# Tuning a helical minibinder against a Microbacterium DUF1905 protein

The target was a DUF1905 domain-containing protein from Microbacterium. Its binding site combined an aromatic patch on a set of strands, a neighbouring glycine-rich loop and a positively charged edge.

Target sequence: MADPRLEVYRRDQVYPVRMIIEFDGDVFRWDAREDSAWFFTAVPPELSEEIREIPRPYRGFGSVRVRAQIGGSEWSTSIFPGSSGSYVLPLKKKVRDAESLVEGGPVSVRLEVLDG

Starting sequence of the 64-residue minibinder: MPNYTKSERKLLRLMERVIEVAPFMKPIVGPVMAKMENGETLSEAQVQNMIEQLQHILYIMKQQ

At the start, the binder's second helix lay against target Trp30, Phe40 and Phe80 in the patch and Phe61 in the loop. Its third helix ran from the target's Tyr58–Phe61 stretch, past Arg65, to Trp38.

All structures and outcomes here were computed by a prediction model, not measured, and real binding may differ. Each mutant was built on the best design so far and compared with it, and swaps were carried forward only where stated.

## 1. I28V + Q63L

Binder Ile28, in the second helix, rested against target Phe61, while Gln63, at the end of the third, grazed target Lys92. Predicted affinity fell sharply.

Val28 still met target Phe61 and added Pro81, and Leu63 only brushed target Lys92 and Lys93. Farther away, binder Ala45 and Asn49 lost contact with target Tyr58. The third helix may have shifted on the loop, but neither swap could be blamed alone.

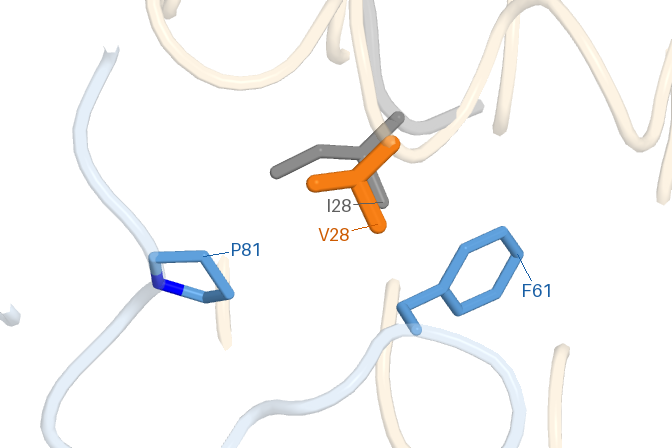
I28V beside target Phe61 and Pro81, with the old side chain in gray, the new one in orange and target residues in blue. Dashes in these pictures mark polar contacts in a single prediction; only those that persist from model to model count as bonds in the text.

## 2. Q46E + M50R + Q53E

These third-helix positions faced the target loop: Gln46 touched its Tyr58, Met50 lay on its Gly60 and Phe61, and Gln53 hydrogen-bonded to its backbone at Arg59 and Phe61. The modelled interface improved, and all three swaps were kept.

Glu46 hydrogen-bonded to target Tyr58, and Arg50 to the backbone of target Gly60. Glu53 bonded to the target backbone from Gly60 through Ser63 and to the Ser63 side chain. A carboxylate suits a loop with exposed backbone NH groups, which plausibly helped, although the gain belonged to the combination.

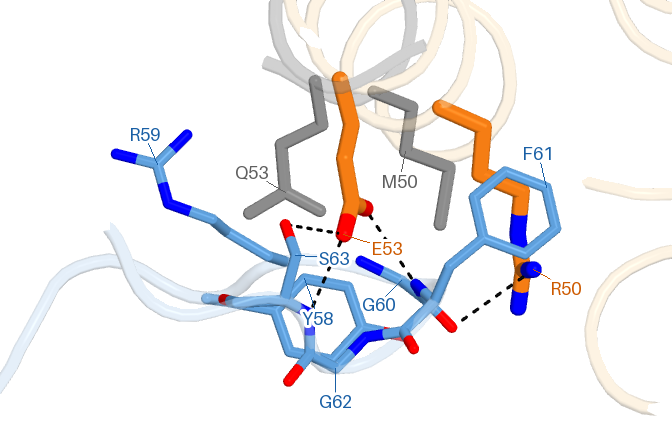
Q53E and M50R along the target loop from Tyr58 to Ser63.

## 3. E46Y + E53V

Binder Glu46 had been hydrogen-bonded to target Tyr58, and Glu53 to the target's Gly60–Ser63 stretch. This pair was predicted to be deleterious.

Tyr46 found no lasting partner. Val53 touched target Arg59, Gly60 and Phe61, but its side chain could not hydrogen-bond, and binder Arg50 also let go of target Gly60. The loss of polar contacts along the loop was the likely cost.

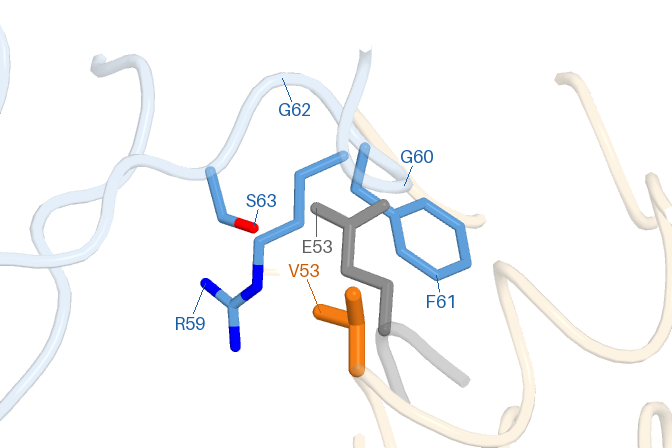
E53V with target Arg59 through Ser63.

## 4. F24A + M25L

In the binder's second helix, Phe24 sat among target Trp30, Trp38, Phe40 and Phe80, and Met25 also touched that Phe80. Predicted affinity was lower for the mutant.

Leu25 preserved the contact with target Phe80. Ala24 gained a backbone hydrogen bond to target Trp30 but no longer reached Trp38 or Phe80. A methyl group probably left the aromatic patch underfilled, though the swaps were not tested separately.

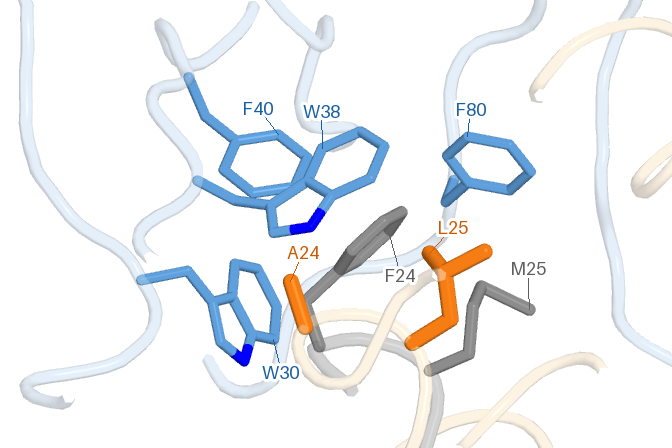
F24A and M25L with target Trp30, Trp38, Phe40 and Phe80.

## 5. E53K

This swap reversed the charge of binder Glu53, the hydrogen-bonding partner of target Gly60 through Ser63. The modelled interface deteriorated severely.

Lys53 formed a salt bridge with target Asp115, but lay near the likewise positive target Arg65 and made none of the loop bonds. Binder Asn49 and Arg50 lost their bonds to the loop backbone too. Lysine cannot accept hydrogen bonds from backbone NH groups, and the new salt bridge apparently fell well short of compensating.

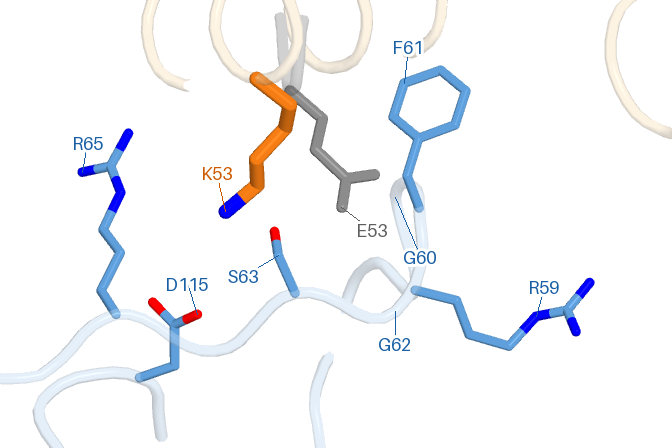
E53K with target Arg59 through Ser63, Arg65 and Asp115.

## 6. E53W

Here binder Glu53, with its bonds to the target loop, gave way to a large aromatic residue. The swap was predicted to be strongly deleterious.

Trp53 lay across target Gly60, Ser63, Val64 and Arg65 without hydrogen-bonding to them, and binder Glu46 and Asn49 lost their own bonds to the loop. Covering this surface seemed a poor substitute for satisfying its polar groups.

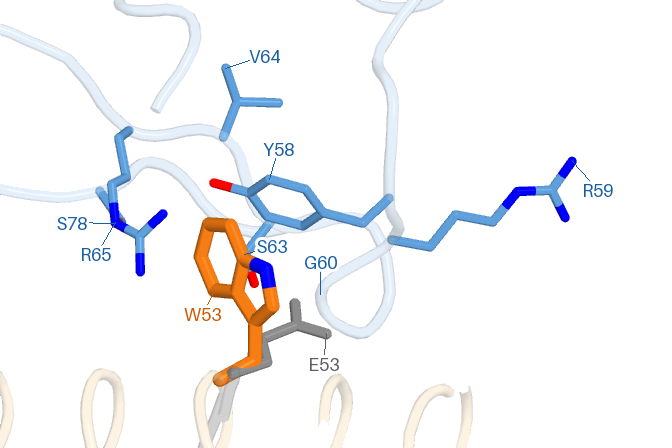
E53W near target Gly60, Ser63, Val64 and Arg65.

## 7. M15Q + H56D

Binder Met15, in the first helix, touched target Phe61, and His56, in the third, hydrogen-bonded to target Arg65 and Ser78. Predicted affinity fell.

Asp56 made salt bridges with target Arg59 and Arg65, but the Ser78 bond disappeared and Gln15 had no stable contact. Binder Glu46 and Asn49 also lost interactions with target Tyr58. Thinner hydrophobic cover on target Phe61 may have outweighed the charge pairing, though either swap could have been responsible.

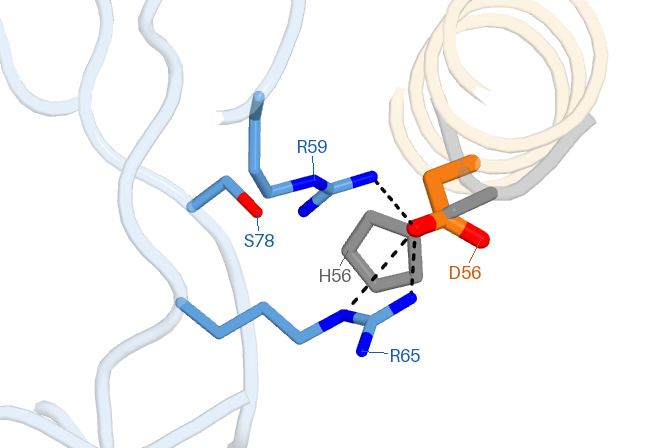
H56D with target Arg59, Arg65 and Ser78.

## 8. M61A

Binder Met61, late in the third helix, leaned on target Trp38 and Phe80. With alanine there, predicted affinity rose substantially, and the mutant became the best design so far.

Ala61 retained only the contact with target Trp38, but binder Ile60 now reached target Trp38 and Pro90, and binder Gln63 met target Lys92. The long methionine had probably held the helix away from the surface, so that trimming it let its neighbours settle closer.

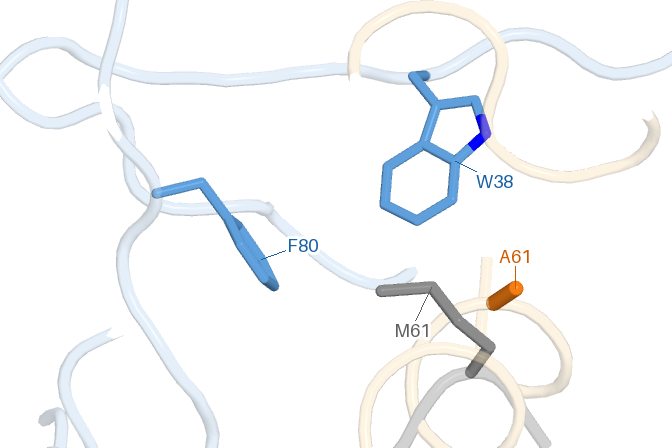
M61A beside target Trp38 and Phe80.

## 9. A22V + F24L + R50E

Ala22, in a binder loop, touched target Trp38, while binder Phe24 filled the aromatic patch and Arg50 bonded to the backbone of target Gly60. Predicted affinity was much lower.

Val22 stayed on target Trp38, but binder Val21 lost its backbone hydrogen bond to that residue. Leu24 reached only target Trp30 and Phe40, and Glu50 bonded to target Tyr58 in place of Gly60. A poorer fit around the patch was a plausible cause, with the share of each swap unresolved.

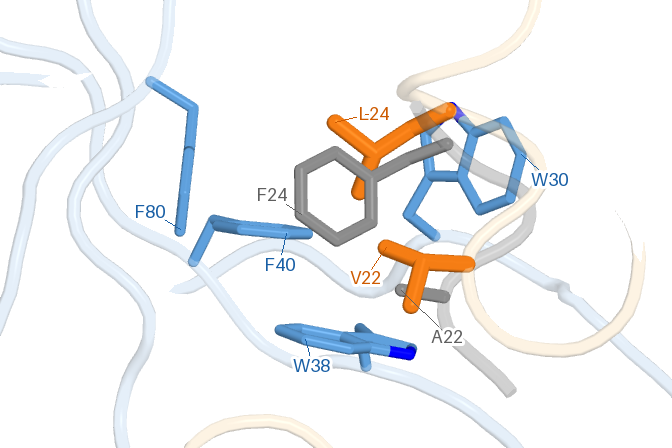
F24L and A22V with target Trp30, Trp38, Phe40 and Phe80.

## 10. F24L + E52Y + A61I

Binder Phe24 spanned the aromatic patch, Glu52 in the third helix skimmed target Arg59 and Arg65, and Ala61 touched target Trp38. Together the swaps made the modelled interface deteriorate markedly.

Leu24 lost target Phe80, and Tyr52 remained peripheral. Ile61 touched target Trp38, but binder Val21 and Ile60 lost their interactions with it. Losing the ring at position 24 and restoring bulk at 61 may both have hurt.

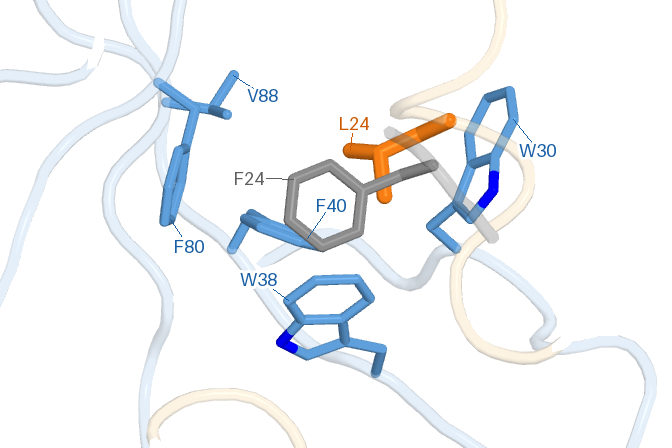
F24L among target Trp30, Trp38, Phe40, Phe80 and Val88.

## 11. E52S

Binder Glu52 made only glancing contact with target Arg59 and Arg65. Serine was predicted to be neutral.

Ser52 had no persistent contact with the target. Despite the nearby arginines, the glutamate's charge had apparently contributed little.

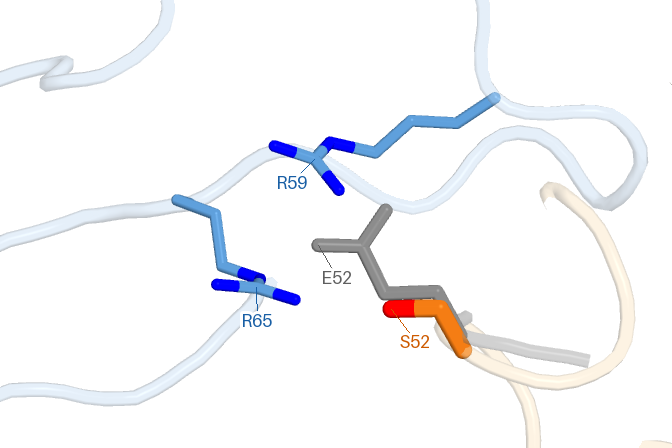
E52S with target Arg59 and Arg65.

## 12. F24N

This mutant changed only binder Phe24, which contacted target Trp30, Trp38, Phe40 and Phe80. Predicted affinity fell steeply.

Asn24 kept target Trp30 and Phe40 but lost Trp38 and Phe80. As a lone swap, it tied the loss to this position, probably because a small polar amide could not replace a broad nonpolar ring among aromatic neighbours.

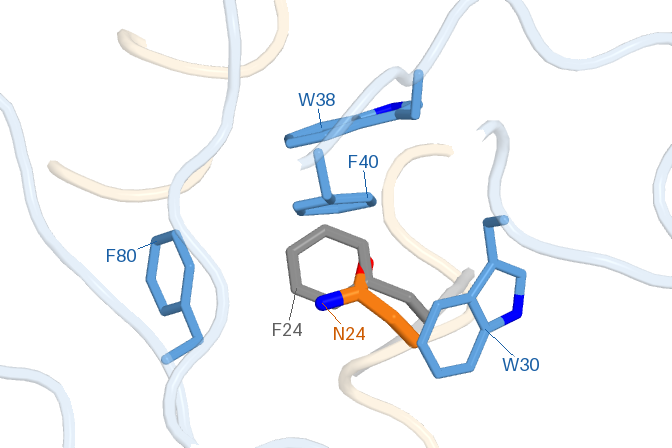
F24N among target Trp30, Trp38, Phe40 and Phe80.

## 13. R50K

Binder Arg50 lay along target Gly60 and Phe61 and hydrogen-bonded to the Gly60 backbone. The swap left predicted affinity essentially unchanged.

Lys50 reproduced those contacts, suggesting that either long, positive side chain could serve. Binder Glu53 meanwhile exchanged some of its loop contacts for a salt bridge with target Arg65.

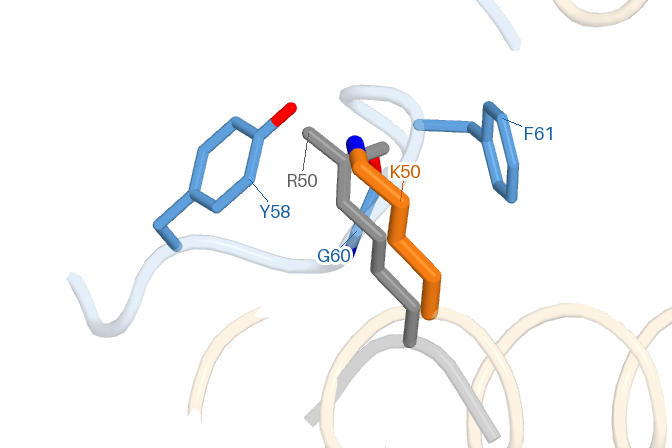
R50K next to target Tyr58, Gly60 and Phe61.

## 14. Q64Y

Gln64, the binder's C-terminal residue, rested on target Trp38. Tyrosine was predicted to be deleterious.

Tyr64 touched target Trp38, Pro90, Leu91 and Lys92, and hydrogen-bonded to target Thr77 and the Pro90 backbone. However, binder Ile60 lost target Trp38 and Pro90, and binder Gln63 lost target Lys92. The ring seemed to win its contacts by displacing more useful ones.

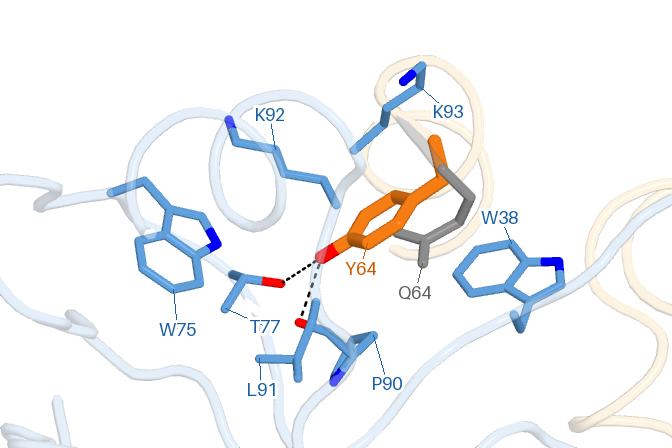
Q64Y with target Trp38, Thr77 and Pro90 through Lys93.

## 15. F24M + E53L + H56T

Binder Phe24 occupied the aromatic patch, Glu53 bonded to the glycine-rich loop, and His56 bonded to target Arg65 and Ser78. The combination was predicted to be highly deleterious.

The binder could no longer be placed reliably on the target, so no new contacts could be read. Disturbing the patch and the loop together probably left too little to hold it in position.

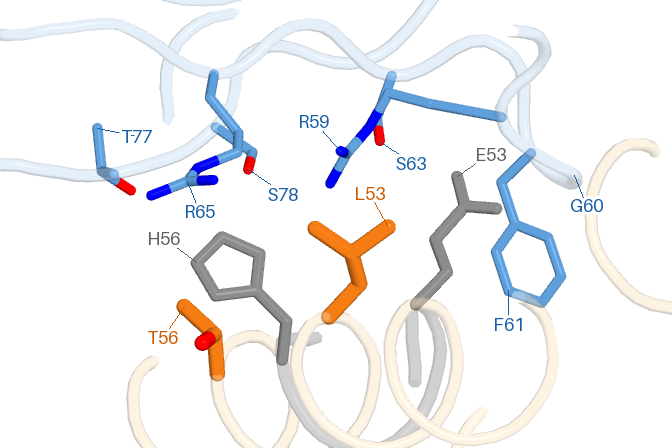
E53L and H56T with target Arg59 through Phe61, Ser63, Arg65 and Ser78.

## 16. N49E + H56S + Q64N

Binder Asn49 hydrogen-bonded to the backbone of target Tyr58, His56 bonded to target Arg65 and Ser78, and Gln64 touched target Trp38. Overall, predicted affinity held about level.

Glu49 formed a salt bridge with target Arg59 and a bond to the Gly60 backbone. Asn64 added hydrogen bonds with target Ala37, Lys93 and Arg96, whereas Ser56 scarcely reached target Ser78. Gains and losses may have cancelled, or each may have mattered little.

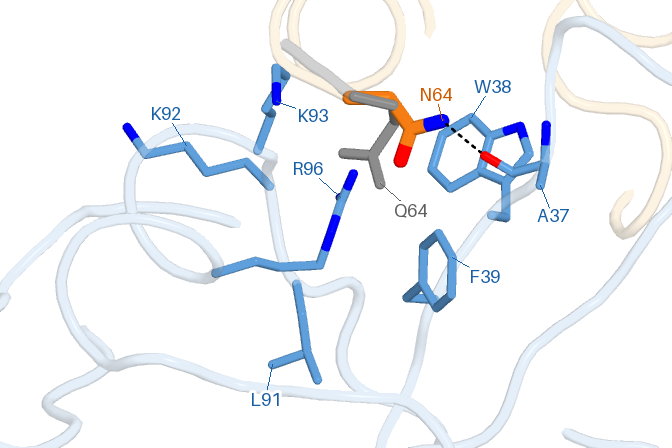
Q64N near target Ala37, Trp38, Lys93 and Arg96.

## 17. I28Q + H56R

Binder Ile28 sat against target Phe61 and Pro81, and His56 hydrogen-bonded to target Arg65 and Ser78. The pair was predicted to be beneficial, and both swaps were carried forward.

Gln28 kept the same partners, and binder Met25 gained contact with target Phe61. Arg56 lay against target Arg65 despite their like charges, without the histidine's hydrogen bonds. Closer enclosure of target Phe61 may have helped, but the contacts did not clearly explain the gain.

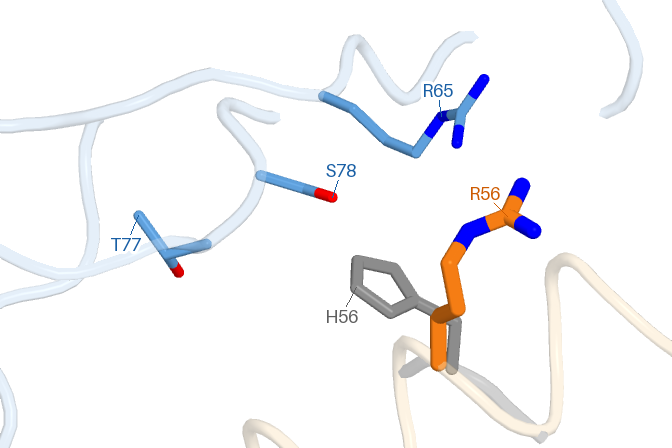
H56R with target Arg65, Thr77 and Ser78.

## 18. Q64R

In the best design so far, binder Gln64 touched target Trp38 and bonded through its backbone to target Arg96. Predicted affinity was about the same with arginine.

Arg64 kept both contacts and added a backbone-to-backbone bond with target Lys93. These bonds did not involve its side chain, which may explain the tolerance.

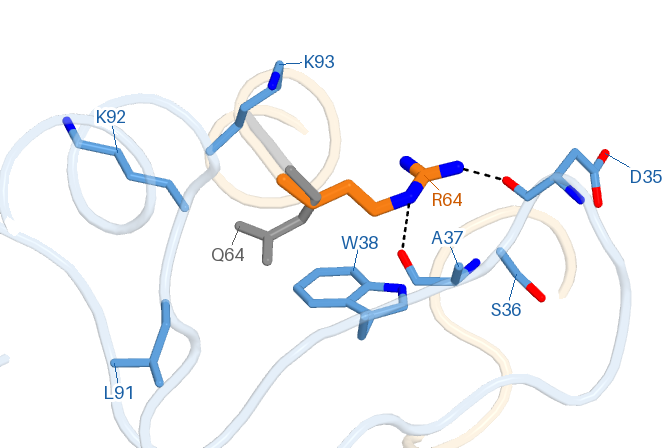
Q64R with target Asp35 through Trp38 and Leu91 through Lys93.

## 19. Q63E

Binder Gln63 lay against target Lys92 and shared a backbone hydrogen bond with target Lys93. This swap was predicted to be neutral.

Glu63 retained both interactions and added a salt bridge with target Lys92. Ion pairs at an interface rim compete with water, which may be why this one brought no clear benefit.

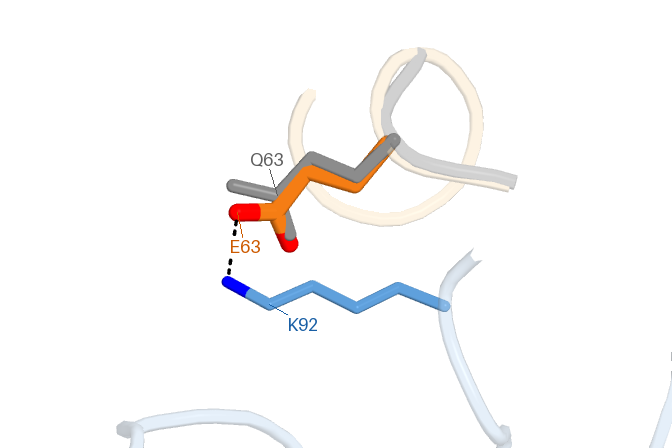
Q63E beside target Lys92.

## The resulting design

The best design overall was mutant 17, carrying I28Q + Q46E + M50R + Q53E + H56R + M61A. Its predicted affinity was far higher than that of the starting design, and its interface was modelled with confidence.

Final sequence: MPNYTKSERKLLRLMERVIEVAPFMKPQVGPVMAKMENGETLSEAEVQNRIEELQRILYIAKQQ

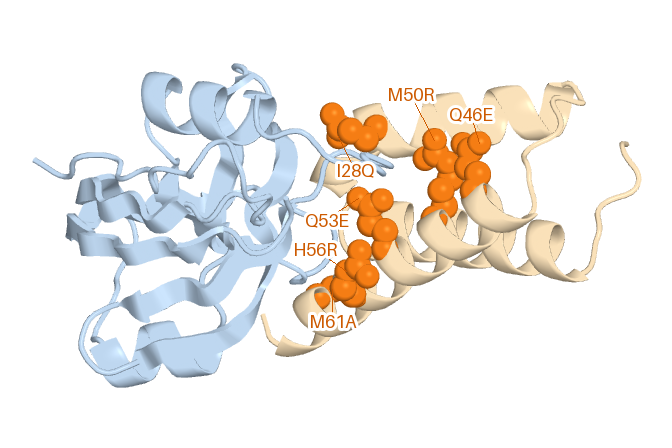
The whole final complex, with the target in pale blue, the binder in pale orange and side chains that differ from the start as orange spheres.

## What this target wants from a binder

The predictions favored two main anchors. One was phenylalanine at binder position 24, spanning target Trp30, Trp38, Phe40 and Phe80. The other was glutamate at 53, hydrogen-bonding to the target's glycine-rich loop. Every mutant that replaced either had lower predicted affinity.

Around these anchors, the favored design enclosed target Phe61 with largely nonpolar side chains, including binder Met15, Met25, Val29, Val32 and Leu54. Arginine and lysine served about equally at binder position 50. A small alanine was preferred at 61, apparently letting binder Ile60 reach target Trp38 and Pro90. Binder Gln28 and Arg56 were favored as a pair, with their separate effects unknown.

The predictions argued against smaller or polar residues at binder position 24, positive or hydrophobic ones at 53, bulk at 61 and tyrosine at 64. Positions 52 and 63 tolerated the single polar swaps tried, and an added salt bridge was no guarantee of higher predicted affinity.